# Nanobody variants against a Micrarchaeota pentapeptide repeat protein

The target is a pentapeptide repeat-containing protein from a Micrarchaeota archaeon.

Target sequence: MGMIKSAKESGKAVDLRSKSLSGVDLSKLDLSEAKLSRANLKGANLSKANLERADLSDANLEGANLTDANLAFAKLDRANFKKTNLTGVDLSKVDMDNVKD

Starting nanobody, numbered sequentially along the chain: QVQLVESGGGSVQAGGSLRLSCAASGNINSVFSMGWFRQGPGKEREGVASIRRRNGKTYYTDSVKGRFTISQDNAKNTIYLQMNSLKPEDTAMYFCAGTAIVGTLPDELGEYAYWGRGTQVTVSS

Modelled complex:
């Protein structure tokens, strides 16, 4: 939480690359353009989070809750999406062709 | 919300064919997969086939492989089940269902949140 607040105050993108965030509550956060590549988000709560243009390449999202999240234009290549809940996500604005499921 | 409406059921002799349709409406942009389920007399509801909406990837239960084909027309928000070589044991109420959970297989009924009312298929010997 402090890292996210600090990055936003400095105008820098949130950097959570390779972080272990399994089961963490990240709901409703502004993670737009966040660097989340290779992050472990297994079972994380990302409901209503803003992930617009975030880099989630190679991230583990297995079982994560993305209900009502904004994933528009996010990088999702090779991310693990098995059992991820996408209820309310507008999939017309995301490329999921190269995700693991 | 998502509404699902099945059609195309009816009665047919063994060896015959039927084509079921399921039209989806409402907030369908979050629906990742759709599928067909069935419940025969005195039996539990079971999965039949599913299709991933974005790339058309299909899954089938063993009892229908080679005889049934699931397909979709995304311009009409509709999925189909072509049922060939029908047997009396295919007699069931057939349901259309949808899920926003990624990678849901036909046997994972609890992950499907949207359901139609069903259409009856009766196959006489």
């Amino acid at each position: 939480m402090g890292m996210i607040k600090s990055a936003k105050e400095s105008g820098k993108a949130v950097d959570l690359r390779s972080k272990s965030l399994s089961g963490v509550d990240l709901s409703k956060l502004d993670l737009s353009e966040a660097k989340l590549s290779r992050a472990n988000l297994k079972g994380a709560n990302l409901s209503k989070a803003n992930l617009e243009r975030a880099d989630l390449s190679d991230a583990n999202l297995e079982g994560a809750n993305l209900t009502d999240a904004n994933l528009a234009f996010a990088k999702l290549d090779r991310a693990n999406f098995k059992k991820t809940n996408l209820t309310g996500v507008d999939l017309s604005k995301v490329d999921m062709d190269n995700v693991k499921d | 919300q998502v509404q699902l409406v099945e059609s195309g059921g009816g009665s047919v002799q063994a060896g015959g064919s039927l084509r079921l349709s399921c039209a989806a409406s409402g907030n369908i942009n979050s629906v990742f997969s759709m599928g067909w389920f069935r419940q025969g007399p005195g039996k539990e509801r079971e999965g039949v086939a599913s299709i991933r909406r974005r790339n058309g990837k299909t899954y089938y239960t063993d009892s229908v492989k080679g005889r049934f084909t699931i397909s979709q027309d995304n311009a009409k928000n509709t999925i189909y089940l072509q049922m060939n070589s029908l047997k009396p044991e295919d007699t069931a109420m057939y349901f259309c269902a949808g899920t926003a959970i990624v990678g849901t297989l036909p046997d994972e009924l609890g992950e499907y949140a949207y359901w139609g009312r069903g259409t009856q298929v009766t196959v006489s010997s």

All structures and binding outcomes here are predictions drawn from modelled interfaces, not measurements.

## 1. L105->G

Changing L105->G in the binder's CDR3 leaves predicted affinity about the same. Neither leucine nor glycine keeps a steady contact with the target, so this side chain appears to contribute little. The starting design remains the current lead.

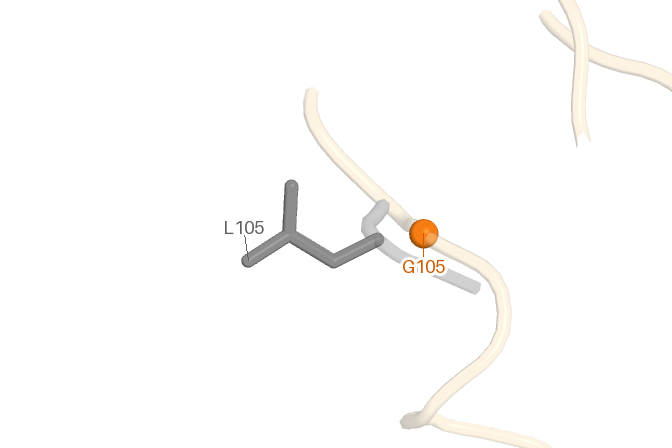
L105->G has no target residue near enough to draw; close-ups show old side chains in gray, new ones in orange and target residues in blue. Each close-up shows one of several predicted models, with close polar atoms joined by dashes; some don't hold up in repeat predictions, and the text doesn't count them.

## 2. R54->K

With R54->K in CDR2, the modelled interaction is essentially unchanged. Arginine rests against the target's M96, whereas lysine hydrogen-bonds to the backbone of target V94. One long, positive side chain seems to serve about as well as the other, and the change is not kept.

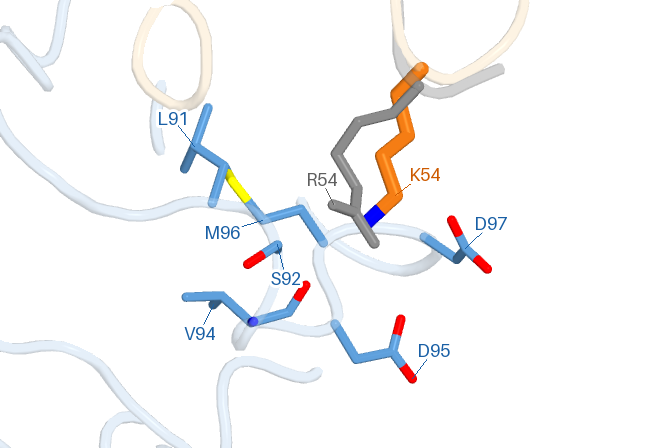
R54->K beside target residues V94, D95, M96 and D97.

## 3. S30->L, R52->L and V102->L

Combining S30->L (CDR1), R52->L (CDR2) and V102->L (CDR3) makes predicted affinity fall sharply. In the current lead, S30 lies against target T87, G88 and V89, and R52 forms a salt bridge with target D101. V102 nestles among the target's F81, T84, L86 and D101, with backbone hydrogen bonds to K83 and T84.

The variant cannot be placed reliably. Leucine removes the charge at 52 and adds bulk at the other sites, but these effects cannot be separated.

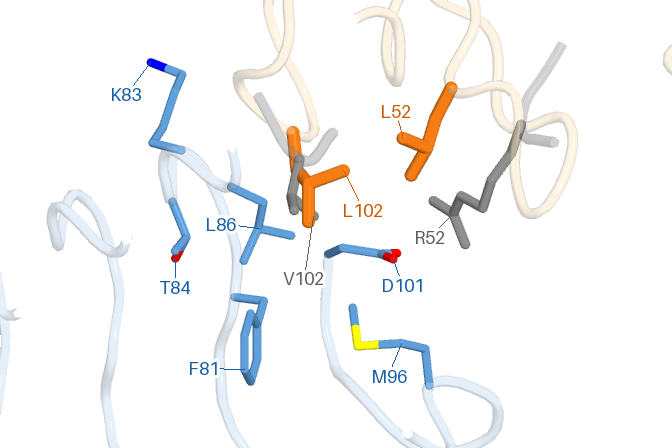
V102->L and R52->L with target F81, K83, T84, L86, M96 and D101.

## 4. A100->R

The CDR3 change A100->R is predicted to diminish binding greatly. Alanine sits against target L86 and T87 and shares a backbone hydrogen bond with L86. Arginine yields no dependable binding pose, perhaps because a long side chain cannot fit where the two backbones meet.

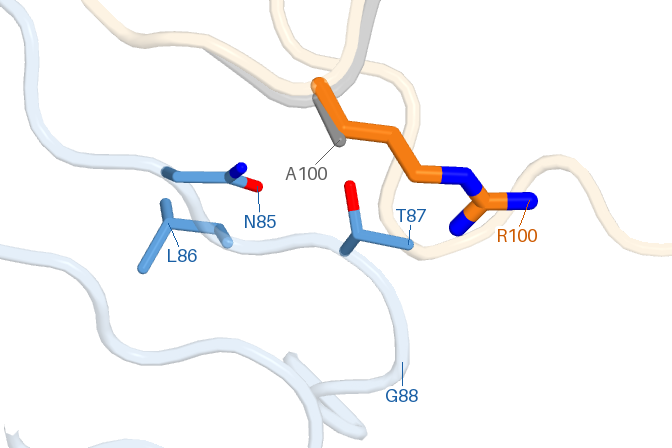
A100->R near target N85, L86, T87 and G88.

## 5. V31->I, F32->I and P106->I

The modelled interface improves with V31->I and F32->I in CDR1 and P106->I in CDR3. Positions 31 and 106 have no persistent target contact before or after. F32 only grazes the target's M96 and D101, while I32 settles against its L86 and L91.

A branched hydrophobic side chain meeting leucines is a plausible source of the gain, although no variant tests it alone. All three changes carry forward into the current lead.

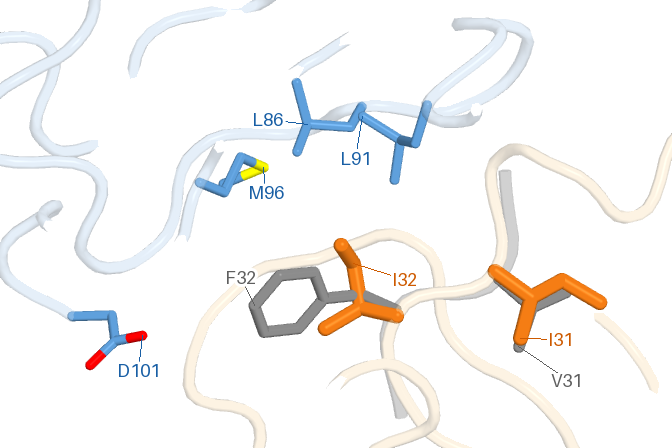
F32->I and V31->I with target L86, L91, M96 and D101.

## 6. R52->H, I101->V and V102->W

Predicted affinity decreases steeply when R52->H joins I101->V and V102->W. The shorter, mostly neutral histidine loses the salt bridge to target D101. Binder V101 keeps isoleucine's contacts with target K83 and N85. W102 retains the backbone bonds and the F81 contact, gives up target L86, reaches M96 and V99, and hydrogen-bonds to D101.

The binder's E111 also loses its salt bridge and packing with target K83. The lost charge pairs may outweigh tryptophan's new contacts, though no single change can be blamed.

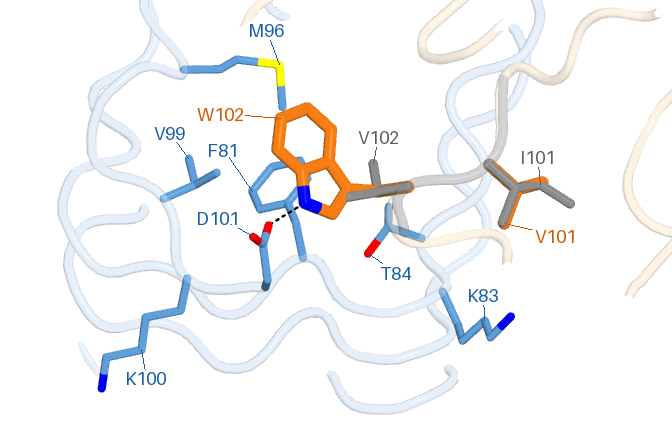
V102->W and I101->V among target F81, K83, T84, M96, V99 and D101.

## 7. I31->V, A100->N and E108->D

Together, I31->V, A100->N and the CDR3 change E108->D make the modelled interaction weaker. Position 31 still has no steady contact, and D108 preserves glutamate's salt bridge with target K83. N100 keeps the backbone bond to target L86 and the contact with T87, adding a hydrogen bond to T87.

Binder R54 even gains a hydrogen bond to the target's M96 backbone and a salt bridge with D101. The contacts do not explain the decline.

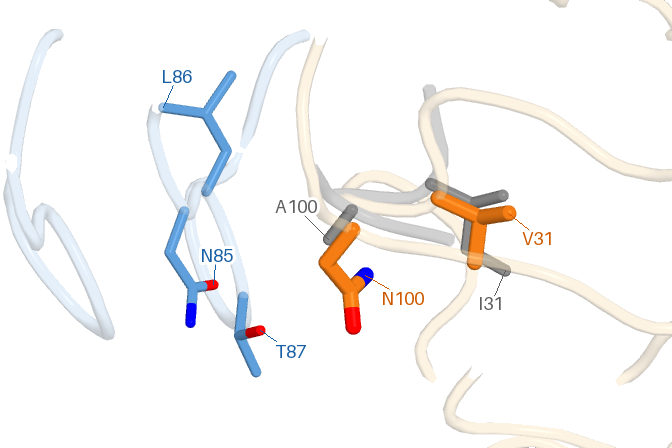
A100->N and I31->V with target N85, L86 and T87.

## 8. A100->Q

On its own, A100->Q makes the modelled interface deteriorate badly. Alanine's backbone bond to target L86 and contact with T87 give way to an uncertain placement of the binder. Glutamine is neutral, so size is a likelier problem than charge for both it and arginine.

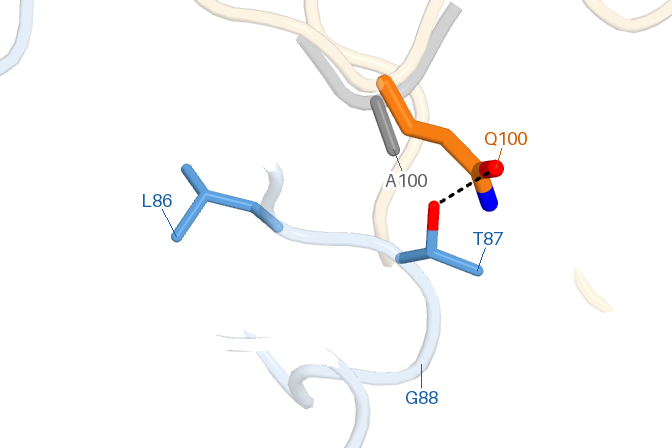
A100->Q beside target L86, T87 and G88.

## 9. S30->I, I101->S and V102->F

The set S30->I, I101->S and V102->F brings a large fall in predicted affinity, and no convincing complex emerges. Isoleucine cannot reproduce the hydrogen bond that S30 makes to the target's G88 backbone in the current lead. Serine offers less surface to target K83 and N85, and phenylalanine may crowd valine's place by F81 and L86. Any of these could contribute.

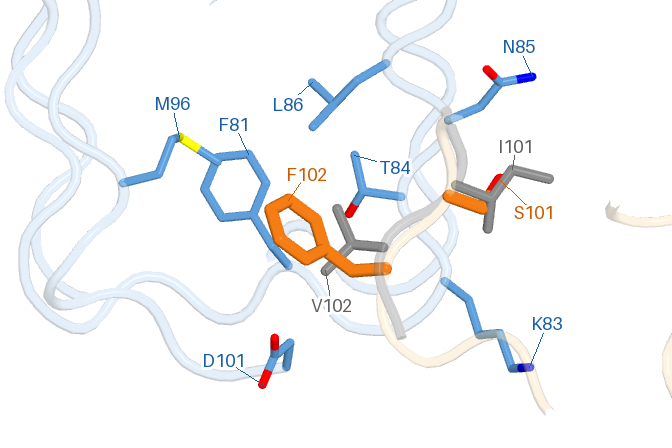
V102->F and I101->S with target F81, K83, T84, N85 and L86.

## 10. S30->Y

The single change S30->Y is predicted to diminish binding. The binder adopts a different pose, with tyrosine against target F81, K82 and K83 instead of serine's partners T87, G88 and V89. The shift suggests that the original site has no room for the ring.

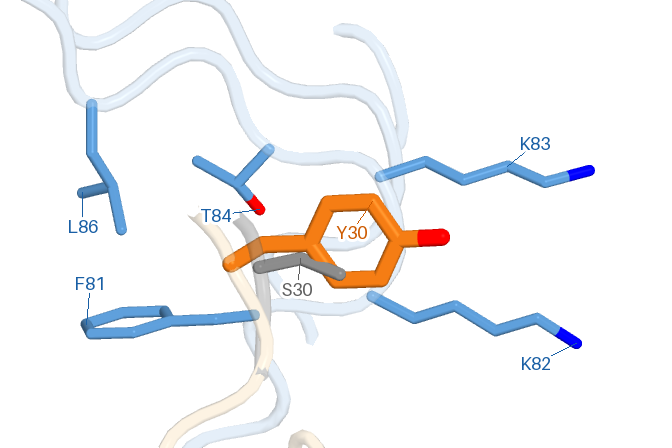
S30->Y near target F81, K82 and K83, with the old binder laid onto the new pose.

## 11. A100->W

With A100->W, the modelled interaction gets much weaker and the binder has no well-defined position. The large, rigid indole probably obstructs the close approach to target L86 and T87 that alanine allows.

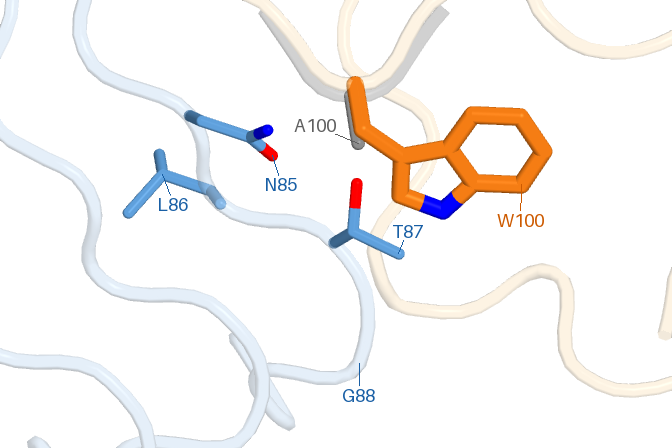
A100->W next to target N85, L86, T87 and G88.

## 12. S30->F

Predicted affinity drops heavily for S30->F. Serine fits along target T87 to V89 and bonds to the G88 backbone, whereas phenylalanine gives no trustworthy pose. As with tyrosine, an aromatic ring seems too large for this spot.

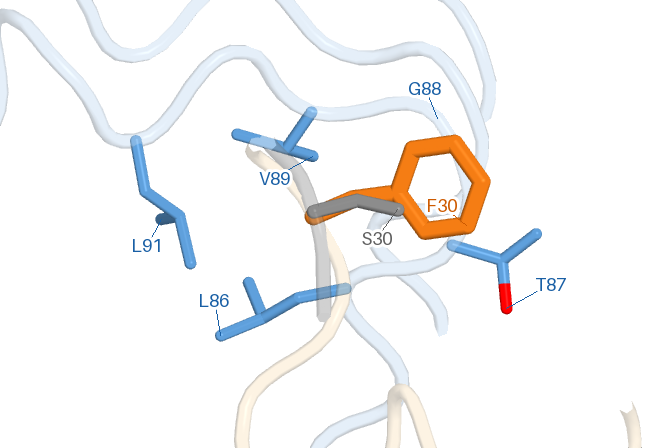
S30->F near target T87, G88 and V89, with the variant laid onto the earlier design's pose.

## 13. A100->L

The modelled interface deteriorates severely with A100->L, leaving the binder's placement unresolved. Leucine might seem a natural neighbour for target L86 and T87. However, charged, polar, aromatic and aliphatic replacements all fare worse than alanine, which points to limited space.

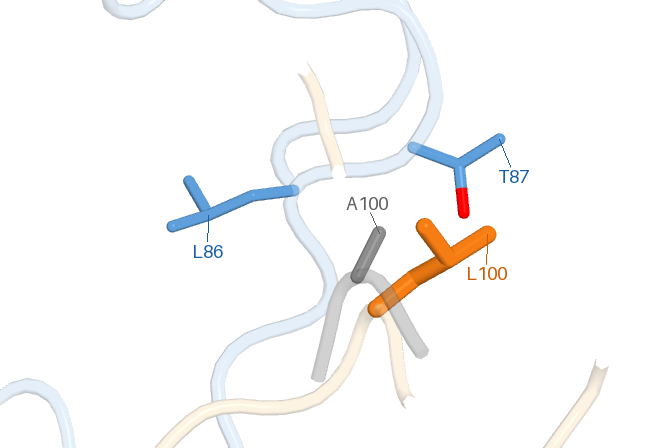
A100->L beside target L86 and T87.

## 14. R54->N

Changing R54->N is predicted to boost binding substantially. In the current lead, arginine hydrogen-bonds to the backbone of target V94. Asparagine instead lies against target M96 and hydrogen-bonds to both its backbone and D97. Elsewhere, binder A100 regains contact with target L86 as I32 loses it.

Since lysine makes little difference in the starting design, a short, neutral amide may suit this stretch better than a long, flexible cation. This variant becomes the current lead.

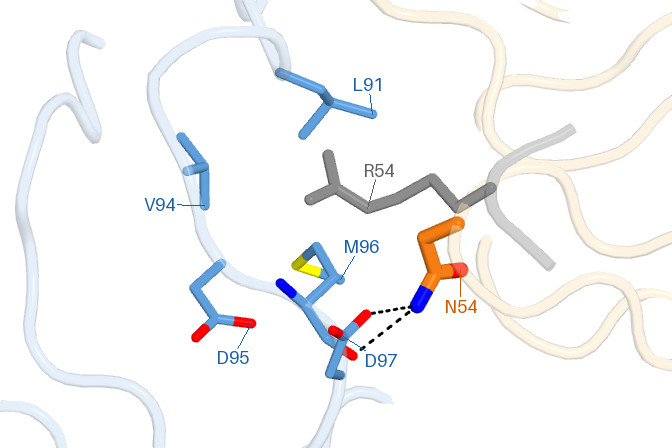
R54->N with target V94, D95, M96 and D97.

## 15. S30->A

Predicted affinity decreases with S30->A. Alanine preserves the contacts with target T87, G88 and V89 and the backbone pairing with V89, but loses the hydrogen bond to the G88 backbone. Small size apparently maintains the fit, while serine's hydroxyl adds a useful bond.

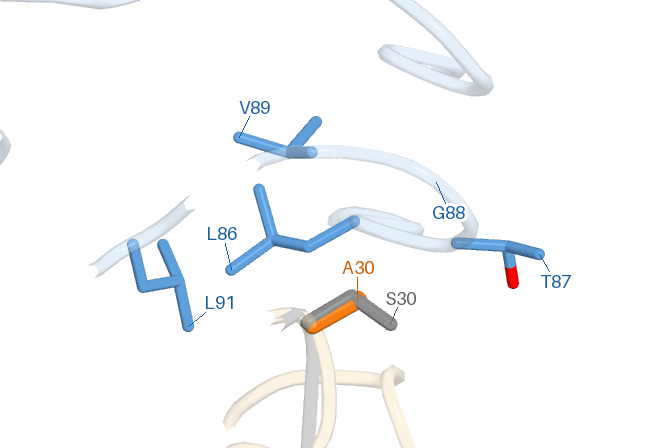
S30->A alongside target T87, G88 and V89.

## 16. N29->F, S30->R and I101->L

Introducing N29->F in CDR1 with S30->R and I101->L leaves the modelled interaction far weaker, without a credible pose. In the current lead, N29 touches and hydrogen-bonds to target D90 and pairs with the L91 backbone. Phenylalanine lacks that polar amide, arginine probably overfills position 30, and leucine reshapes the side chain facing target K83 and N85. Their individual costs are unknown.

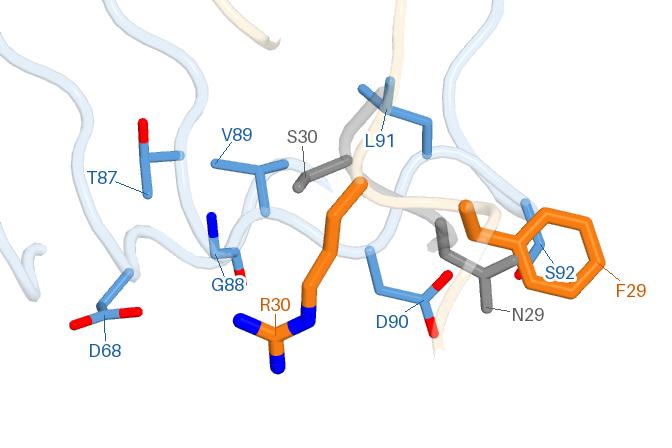
S30->R and N29->F with target T87, G88, V89, D90 and L91.

## 17. R52->Y

For R52->Y, predicted affinity falls a long way. Tyrosine makes no lasting target contact, and the salt bridge to target D101 disappears. Binder I32 also loses target L91, and N54 loses its packing and hydrogen bond with M96. This suggests that R52 both pairs with the aspartate and helps hold neighbouring contacts in place.

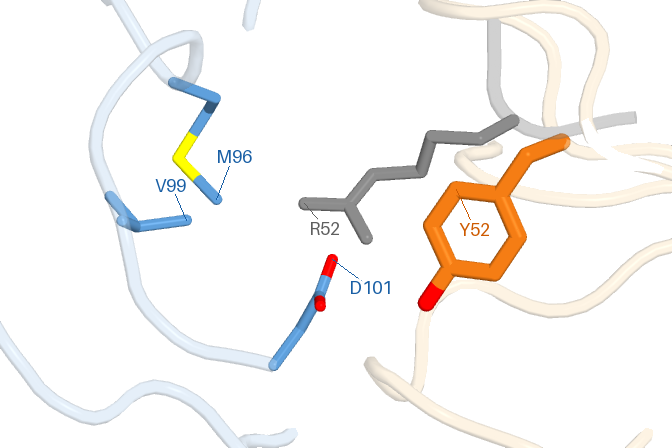
R52->Y near target M96, V99 and D101.

## The resulting design and what the target favors

The best design overall is variant 14, carrying V31->I, F32->I, R54->N and P106->I. Its interface is modelled with confidence, and its predicted affinity is far higher than that of the starting nanobody.

Final sequence: QVQLVESGGGSVQAGGSLRLSCAASGNINSIISMGWFRQGPGKEREGVASIRRNNGKTYYTDSVKGRFTISQDNAKNTIYLQMNSLKPEDTAMYFCAGTAIVGTLIDELGEYAYWGRGTQVTVSS

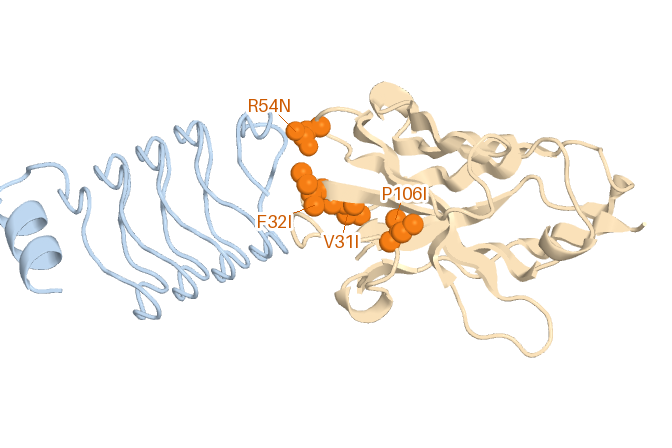
The final complex, with the target in pale blue, the binder in pale orange and side chains that differ from the start as orange spheres.

The predictions favor a binder that lies closely along the target's loops from K83 to L91, pairing backbone with backbone through binder positions 29, 30, 100 and 102. Position 30 does best with a small hydrogen-bonding serine, and position 100 with a compact alanine. Toward the target's C-terminus, the models prefer arginine at 52 for target D101 and a short amide at 54 for target M96 and D97.

Other features are supported less directly, because none is changed alone. Branched hydrophobic residues place binder I32 against target L91 and M96, I101 against K83 and N85, and V102 against F81 and L86. Binder N29 supplies a polar partner for target D90, while acidic E108 and E111 pair with target K83.

The changes to avoid, on these predictions, are added bulk at 30 or 100, loss of the hydroxyl at 30 and loss of the arginine at 52. Larger residues at 102 also warrant caution, since every combination containing one is predicted to bind much more weakly.